Fitting an antibody to the S1 domain of exoribonuclease 2

How can an antibody grip a surface where arginines, acidic side chains and oily patches lie side by side? That is the problem posed by this site on the S1 motif domain of Xenorhabdus bovienii exoribonuclease 2. All structures and binding effects here come from computer modelling rather than measurement.

The target sequence is: DKTFSAEIVDITRGGLRIRLVDNGAIAFVPGSFLHAVRDELQCSQETGSVLIKGEAVHRLNDIINVRIEEVRMETRNIVARPV

The starting antibody Fv is: VH: QVQLTESGPGLVAPSQSLSITCTVSGFELTSYILHWVRQPPGKGLEWLVVITEKGEAAYNSALKSRLSISKDNSKSQVFLKMNSLQTDDTAMYYCARDIPFEYWGQGTTLTVSS VL: DIELTQSPATLSVTPGDSVSLSCRASQSVDMELHWYQQKSHESPRLLIKYVFFLASGIPSRFSGSGSGTDFTLSINSVETEDFGMYFCQQTFQNPFTFGGGTKLEIK

The predicted pose of the binder on its target:
């Protein structure tokens, strides 16, 4: 259950792309990990922000803490969850 | 050990209301989200509603006018209320935890028949 | 609502065959596509999460692929315990819809 620091490097309709600070690995945070009531979640690439009920909870270049949920080494796919 | 158990009335007449309960153990409802999903006999799965750890809910719009969800964190119970029952509400009703749905209860059968 | 269309509806095979099951979404669901197995008289069981990742305890003969709107569940060398129903599900937006299912049955 190790926690990693990561920088938000992209915000898309599907969630966040993050870069782990310690090793530079790229991971994905699905929108469903940000908020299960998806109608209340706005991931805006235009403004570089994630809003929940209109309140900004993340911005591009924020440093956040995550746990690694899934790793597929063959393709270097990593899924992470904010803590 | 994570466990989810559904319970309900089993048989209900048309036009009545029911409440089904998901009783959980092995985790706190304040830390996880739960869903209700139903499955008519011999048919596929229909997602009904999610309730978040904070008690926020999103409903399947096709059923929203007839459903409400609530929970009692101290009793480890989640409740689904459904009004205006019809025979096509006959189904197995499951509660499930997480996204994607890693943990499922065994389900409880609801039959709507006169 | 996002519709998920699974094909074929029924797939009849002999143990040892390799198979692929299709799930197509009516709009992009990004990586929020998951697969479940359901055997007769049982609750669904999560097989694959986020297109690619095996759920805990799932054998490596199962794999997933695809992106956006077109997704595939593959079973390499079907075993007898694999027969049953398979459902895809999206969690990109509410309602979190399921596909209609593919029945995998013995030939």
């Amino acid at each position: 259950d190790k926690t990693f620091s990561a920088e938000i490097v992209d915000i898309t309709r599907g969630g966040l792309r993050i870069r782990l600070v310690d090793n530079g690995a790229i991971a994905f945070v699905p929108g469903s990990f940000l908020h299960a009531v998806r109608d209340e979640l706005q991931c805006s690439q235009e403004t570089g922000s994630v809003l929940i009920k209109g309140e900004a909870v993340h911005r591009l270049n924020d440093i956040i803490n995550v746990r690694i949920e899934e790793v597929r080494m063959e393709t270097r796919n990593i899924v992470a969850r904010p803590v | 050990q994570v466990q989810l158990t559904e319970s309900g009335p089993g048989l209900v007449a048309p036009s009545q209301s029911l409440s089904i309960t998901c009783t959980v153990s092995g985790f706190e409802l304040t830390s996880y989200i739960l869903h209700w999903v139903r499955q008519p006999p011999g048919k596929g799965l229909e997602w009904l509603v999610v309730i978040t750890e904070k008690g926020e809910a999103a409903y399947n719009s096709a059923l929203k006018s007839r459903l409400s969800i609530s929970k009692d964190n101290s009793k480890s119970q989640v409740f689904l209320k459904m009004n205006s029952l019809q025979t096509d509400d006959t189904a197995m009703y499951y509660c499930a935890r997480d996204i994607p749905f890693e943990y499922w209860g065994q389900g409880t059968t609801l039959t709507v028949s006169s | 609502d996002i519709e998920l269309t699974q094909s074929p509806a029924t797939l009849s095979v002999t143990p040892g065959d390799s198979v692929s099951l299709s799930c197509r979404a009516s709009q992009s669901v990004d990586m929020e596509l998951h697969w479940y197995q359901q055997k007769s008289h049982e609750s669904p069981r999560l097989l694959i999460k986020y297109v690619f990742f095996l759920a805990s305890g799932i054998p490596s003969r199962f794999s997933g692929s695809g992106s956006g709107t077109d997704f595939t569940l593959s079973i390499n060398s079907v075993e007898t315990e694999d027969f049953g129903m398979y459902f895809c599900q999206q969690t990109f937006q509410n309602p979190f819809t399921f596909g209609g299912g593919t029945k995998l049955e013995i030939k």

Residues are numbered sequentially along each chain. At the outset, the light chain makes most of the contacts, reaching the target's P30 to F33 segment, R38, and the strand carrying E70 to R72. The heavy chain meets target S32, A36, V37 and K53. Each candidate is built on the best design so far and compared with it.

Tighter or looser binding after heavy-chain I99V? Looser, the model predicts. This CDR-H3 isoleucine rests against target S32 and A36, while the shorter valine reaches only S32. The missing methyl group probably supplies useful packing, so isoleucine stays.

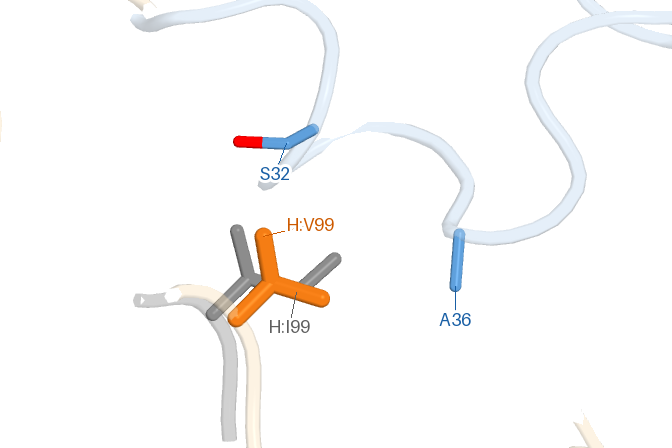
Heavy-chain I99V near target S32 and A36, with the old side chain gray, the new one orange and target residues blue. Throughout, dashed lines are the polar contacts of just the one model drawn; the discussion ignores those that don't recur across predictions.

Is the light-chain F96Y candidate worse at binding? Yes, it is predicted to be worse. In CDR-L3, tyrosine still lies against target R38 and adds hydrogen bonds to the backbone of A36 and R38. But light-chain N94 loses its bonds to those same residues and turns to target D39. The new hydroxyl seems to displace an existing partner.

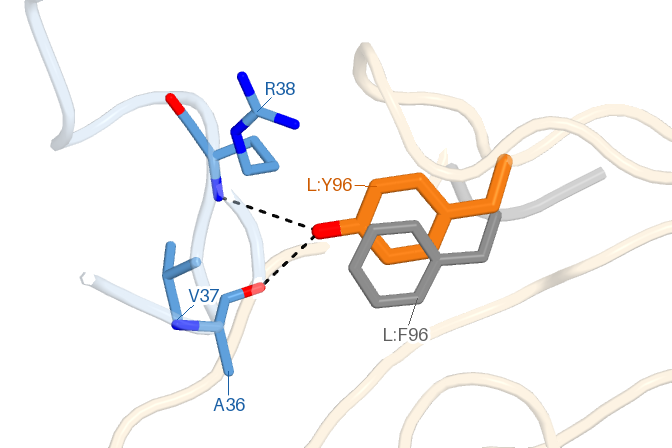
Light-chain F96Y with target A36, V37 and R38.

Does light-chain Q93D compromise binding? No, it is a predicted improvement. The CDR-L3 glutamine only grazes target R38, whereas aspartate forms a salt bridge with target R13. Pairing opposite charges plausibly explains the gain, and D93 is carried forward.

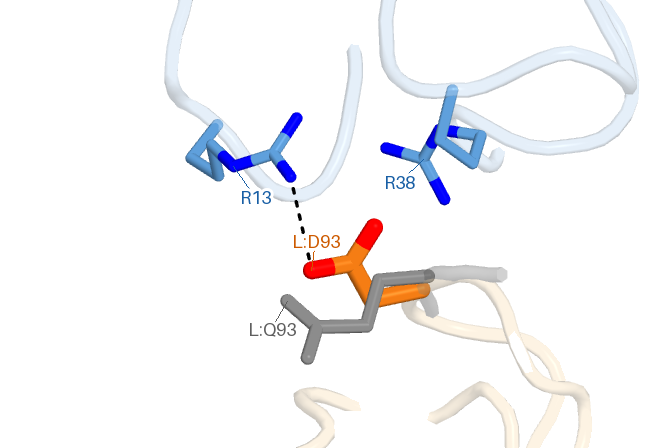
Light-chain Q93D with target R13 and R38.

Do heavy-chain I33S and light-chain T91I together tighten binding or loosen it? They loosen it greatly in the model. The CDR-H1 serine gives up a faint contact with target A36. In CDR-L3, position 91 loses its backbone hydrogen bond to target R38, and light-chain N94 loses its backbone partners too. The loop may be disturbed, though either substitution could be responsible.

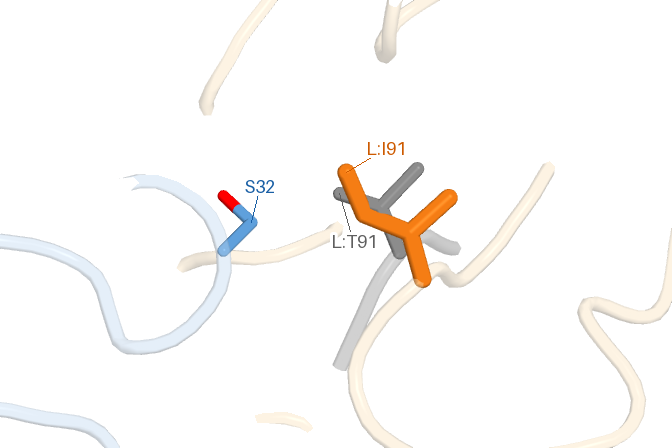
Light-chain T91I with target S32.

Is the heavy-chain A57K candidate a worse binder? No, it is computed to be about equivalent. Alanine and lysine alike just brush target V37 from CDR-H2, and the new charge finds no partner. Alanine remains.

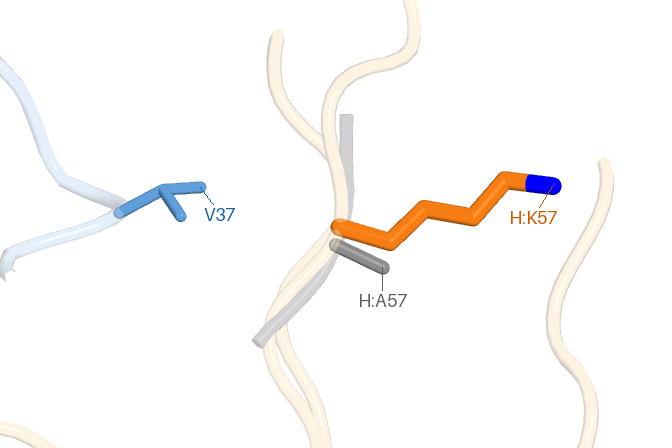
Heavy-chain A57K with target V37.

Does combining light-chain D30N and D93S compromise binding? Yes, severely, according to the prediction. Position 30 in CDR-L1 stays at the fringe, near target G14 and F28, while serine 93 lacks the salt bridge to target R13. Removing both negative charges may weaken attraction to this arginine-rich face, but their shares cannot be separated.

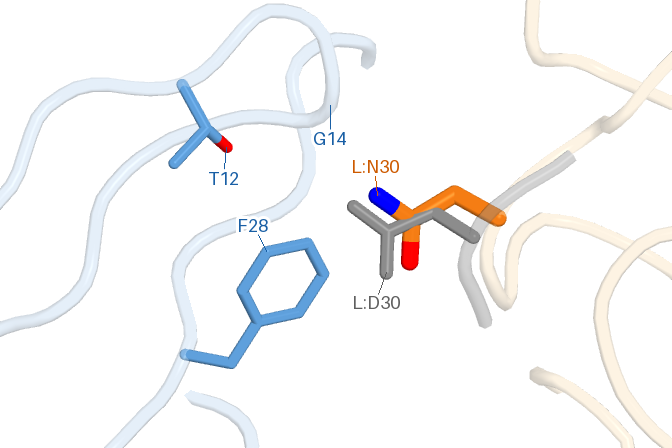
Light-chain D30N with target T12, G14 and F28.

Tighter or looser with light-chain D93T alone? Looser, by the model's estimate. Threonine trades the salt bridge with target R13 for glancing contact with R38 and D39. Like glutamine and serine, it is polar but neutral, which suggests that the charge matters here.

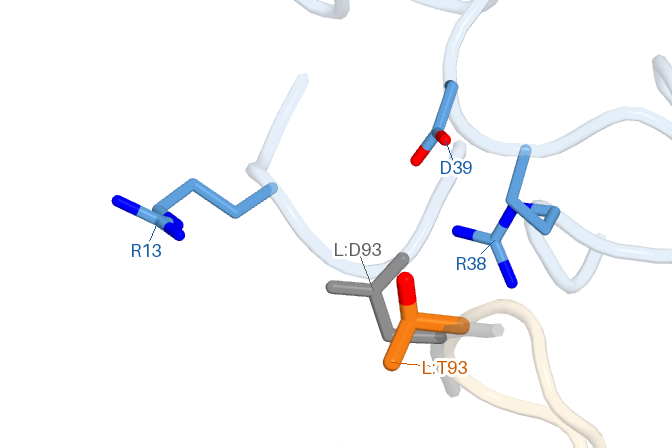
Light-chain D93T with target R13, R38 and D39.

Is a candidate with light-chain E32H and N94W worse at binding? Yes, it is predicted to be far worse. The CDR-L1 glutamate hydrogen-bonds to the backbone of target G31 and S32 and to the S32 side chain; histidine bonds to G14 instead. Tryptophan lies across target V37 to D39 but lacks asparagine's bonds to the backbone. The added bulk apparently cannot make up for disrupting both polar anchors.

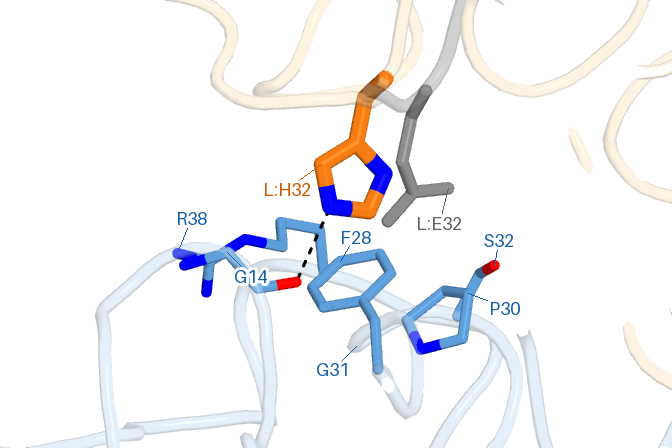
Light-chain E32H with target G14, F28, P30, G31, S32 and R38.

Do light-chain E32Q and F53D compromise binding? Yes, the predicted loss is large, and the model cannot place the antibody reliably. Glutamine removes the charge beside target G31 and S32. Aspartate replaces a CDR-L2 ring that covered target E70, V71, R72, N77 and V79, and could be repelled by E70. Either change might be costly.

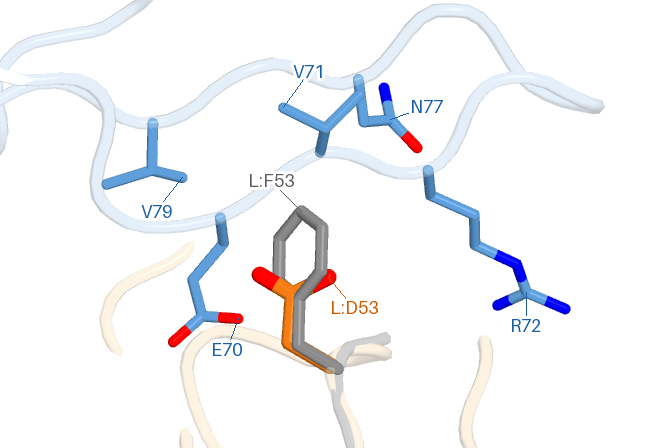
Light-chain F53D laid onto the earlier design's pose, with target E70, V71, R72, N77 and V79.

Tighter or looser after light-chain F52E? Tighter, the model predicts. This CDR-L2 phenylalanine simply leans on target R72 and N77. Glutamate keeps that contact, forms a salt bridge with R72 and hydrogen-bonds to target T75 and N77. A carboxylate seems the better match for these polar neighbors, and E52 is kept.

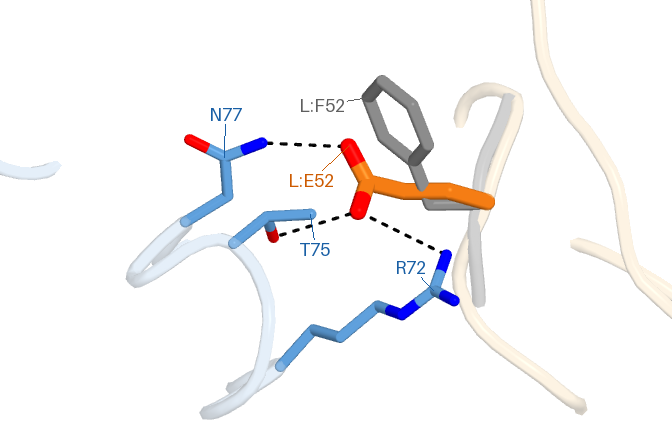
Light-chain F52E with target R72, T75 and N77.

Is the light-chain N94D candidate worse at binding? Yes, far worse in the prediction. Aspartate keeps a hydrogen bond to the target R38 backbone but loses the one to A36, probably because it lacks asparagine's amide donor. It also sits close to the like charge of target D39, as light-chain D93 now does.

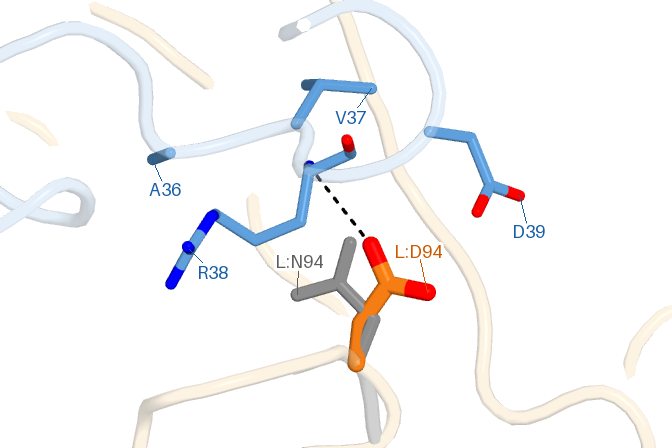
Light-chain N94D with target A36, V37, R38 and D39.

Does heavy-chain A57K paired with light-chain A55H compromise binding? No, predicted binding roughly matches the best design so far. Lysine again skims target V37, and position 55 in CDR-L2 has no lasting target contact as either residue. Neither substitution is retained.

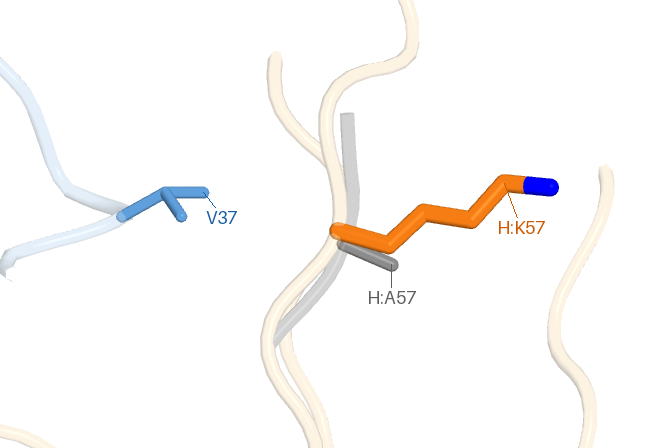
Heavy-chain A57K with target V37.

Tighter or looser after heavy-chain E53P? Neither, really, in the model. This CDR-H2 position stays clear of the target before and after, which may be why even a rigid proline is tolerated. Glutamate remains.

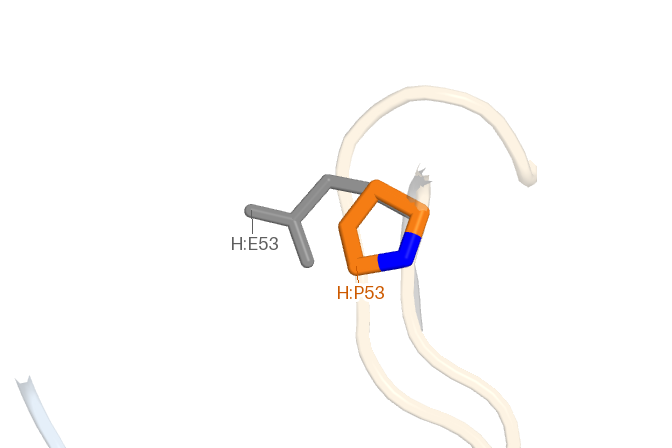
Heavy-chain E53P, with no target residue close enough to draw.

Is the heavy-chain E56D candidate a worse binder? No, it is expected to be equivalent. The shorter CDR-H2 acid loses packing against target K53 but keeps the salt bridge, and still sits near target E40. Charge appears to matter more than length, and E56 stays.

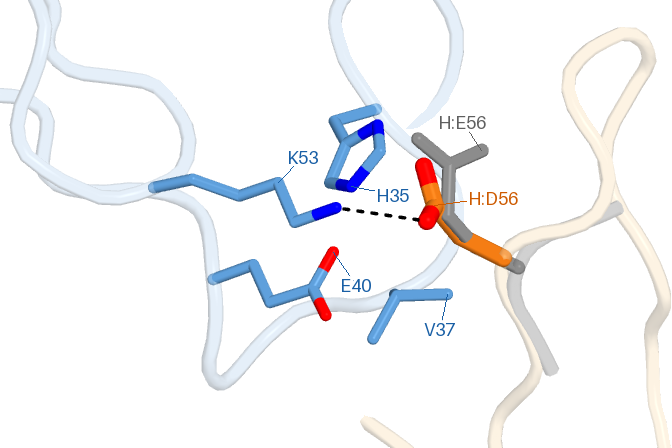
Heavy-chain E56D with target H35, V37, E40 and K53.

Do heavy-chain I33V and A57K compromise binding? No, the computed result is about level. Valine grazes target A36 as isoleucine did, and lysine remains marginal beside target V37. Neither is adopted.

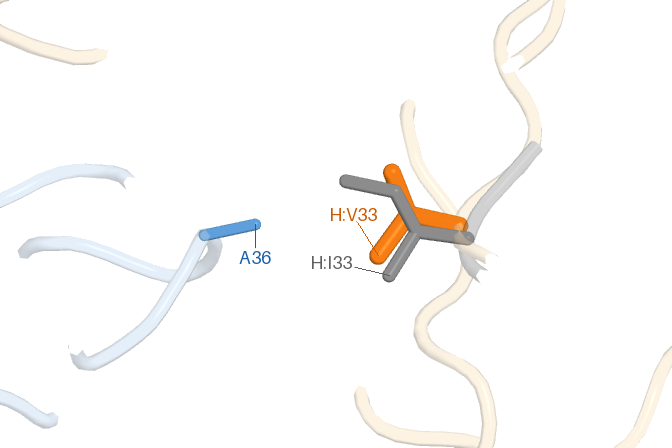
Heavy-chain I33V with target A36.

Tighter or looser with heavy-chain I33L and light-chain Y50F? Tighter, the model predicts. Leucine settles against target A36, and the CDR-L2 phenylalanine adds target V79 to tyrosine's contacts with P30 and F33. Salt bridges also appear from heavy-chain D98 to target R81 and from light-chain E32 to target R38. A snugger nonpolar fit may help, though neither substitution can be credited alone. Both go forward.

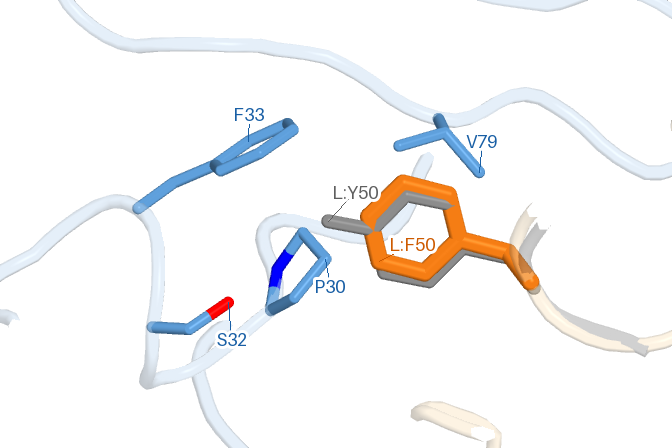
Light-chain Y50F with target P30, S32, F33 and V79.

Is the light-chain E32K candidate worse at binding? Yes, it is predicted to be far worse, with no dependable bound arrangement. Glutamate accepted hydrogen bonds from target G31 and S32 and paired with target R38. Lysine cannot accept those bonds and would likely repel the arginine.

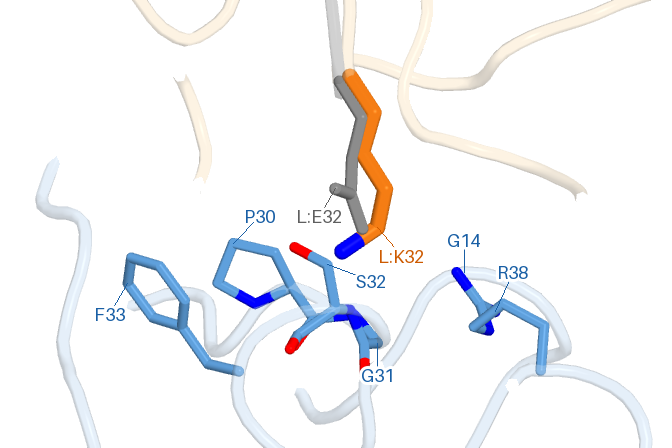
Light-chain E32K laid onto the earlier design's pose, with target G14, P30, G31, S32, F33 and R38.

Does heavy-chain I99T compromise binding? Yes, in the model it does. Isoleucine rests on target S32, whereas threonine hardly reaches S32 or F33. Heavy-chain L33 also loses target A36, and heavy-chain D98 loses target R81. As with valine, a smaller side chain seems to underfill the space.

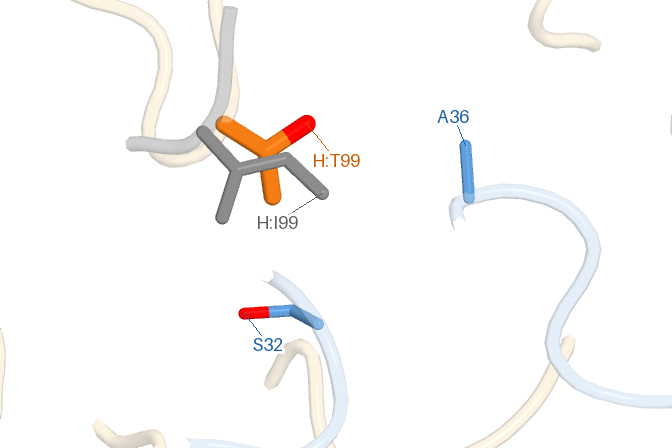
Heavy-chain I99T with target S32 and A36.

The best design overall carries heavy-chain I33L and light-chain Y50F, F52E and Q93D, and is predicted to bind far better than the start, with a confidently modelled interface.

Its sequence is: VH: QVQLTESGPGLVAPSQSLSITCTVSGFELTSYLLHWVRQPPGKGLEWLVVITEKGEAAYNSALKSRLSISKDNSKSQVFLKMNSLQTDDTAMYYCARDIPFEYWGQGTTLTVSS VL: DIELTQSPATLSVTPGDSVSLSCRASQSVDMELHWYQQKSHESPRLLIKFVEFLASGIPSRFSGSGSGTDFTLSINSVETEDFGMYFCQQTFDNPFTFGGGTKLEIK

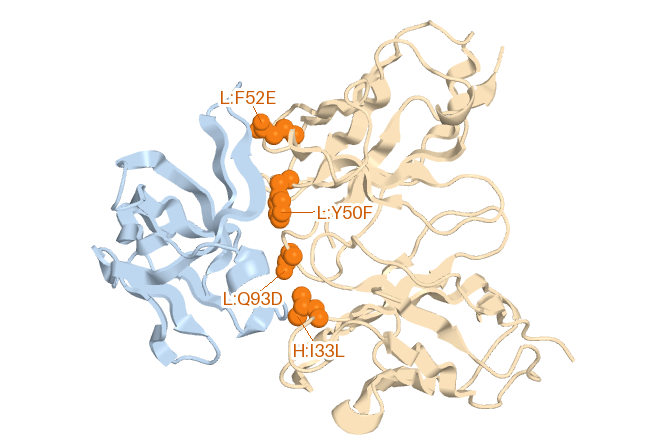
The final complex, with the target pale blue, the antibody pale orange and side chains that differ from the start as orange spheres.

So what does this target want? The predictions favor well-placed acids: light-chain E32 against target G31, S32 and R38, light-chain E52 against target R72, and either acid at heavy-chain 56 beside target K53. They also favor light-chain D93, although in the final model it lies near target D39 without its R13 salt bridge, leaving the reason less certain. Light-chain 94 does best as a neutral asparagine bonding to the backbone of target A36 and R38.

Around these polar anchors, the predictions favor nonpolar packing: light-chain F50 on target P30, F33 and V79, light-chain F53 across the target's E70 to R72 strand, heavy-chain L33 on target A36, and heavy-chain I99 on target S32. They argue against a positive charge at light-chain 32, an acid at light-chain 94, an added hydroxyl at light-chain 96 and a smaller residue at heavy-chain 99. The substitutions tried at heavy-chain 53 and 57 and light-chain 55 make little predicted difference.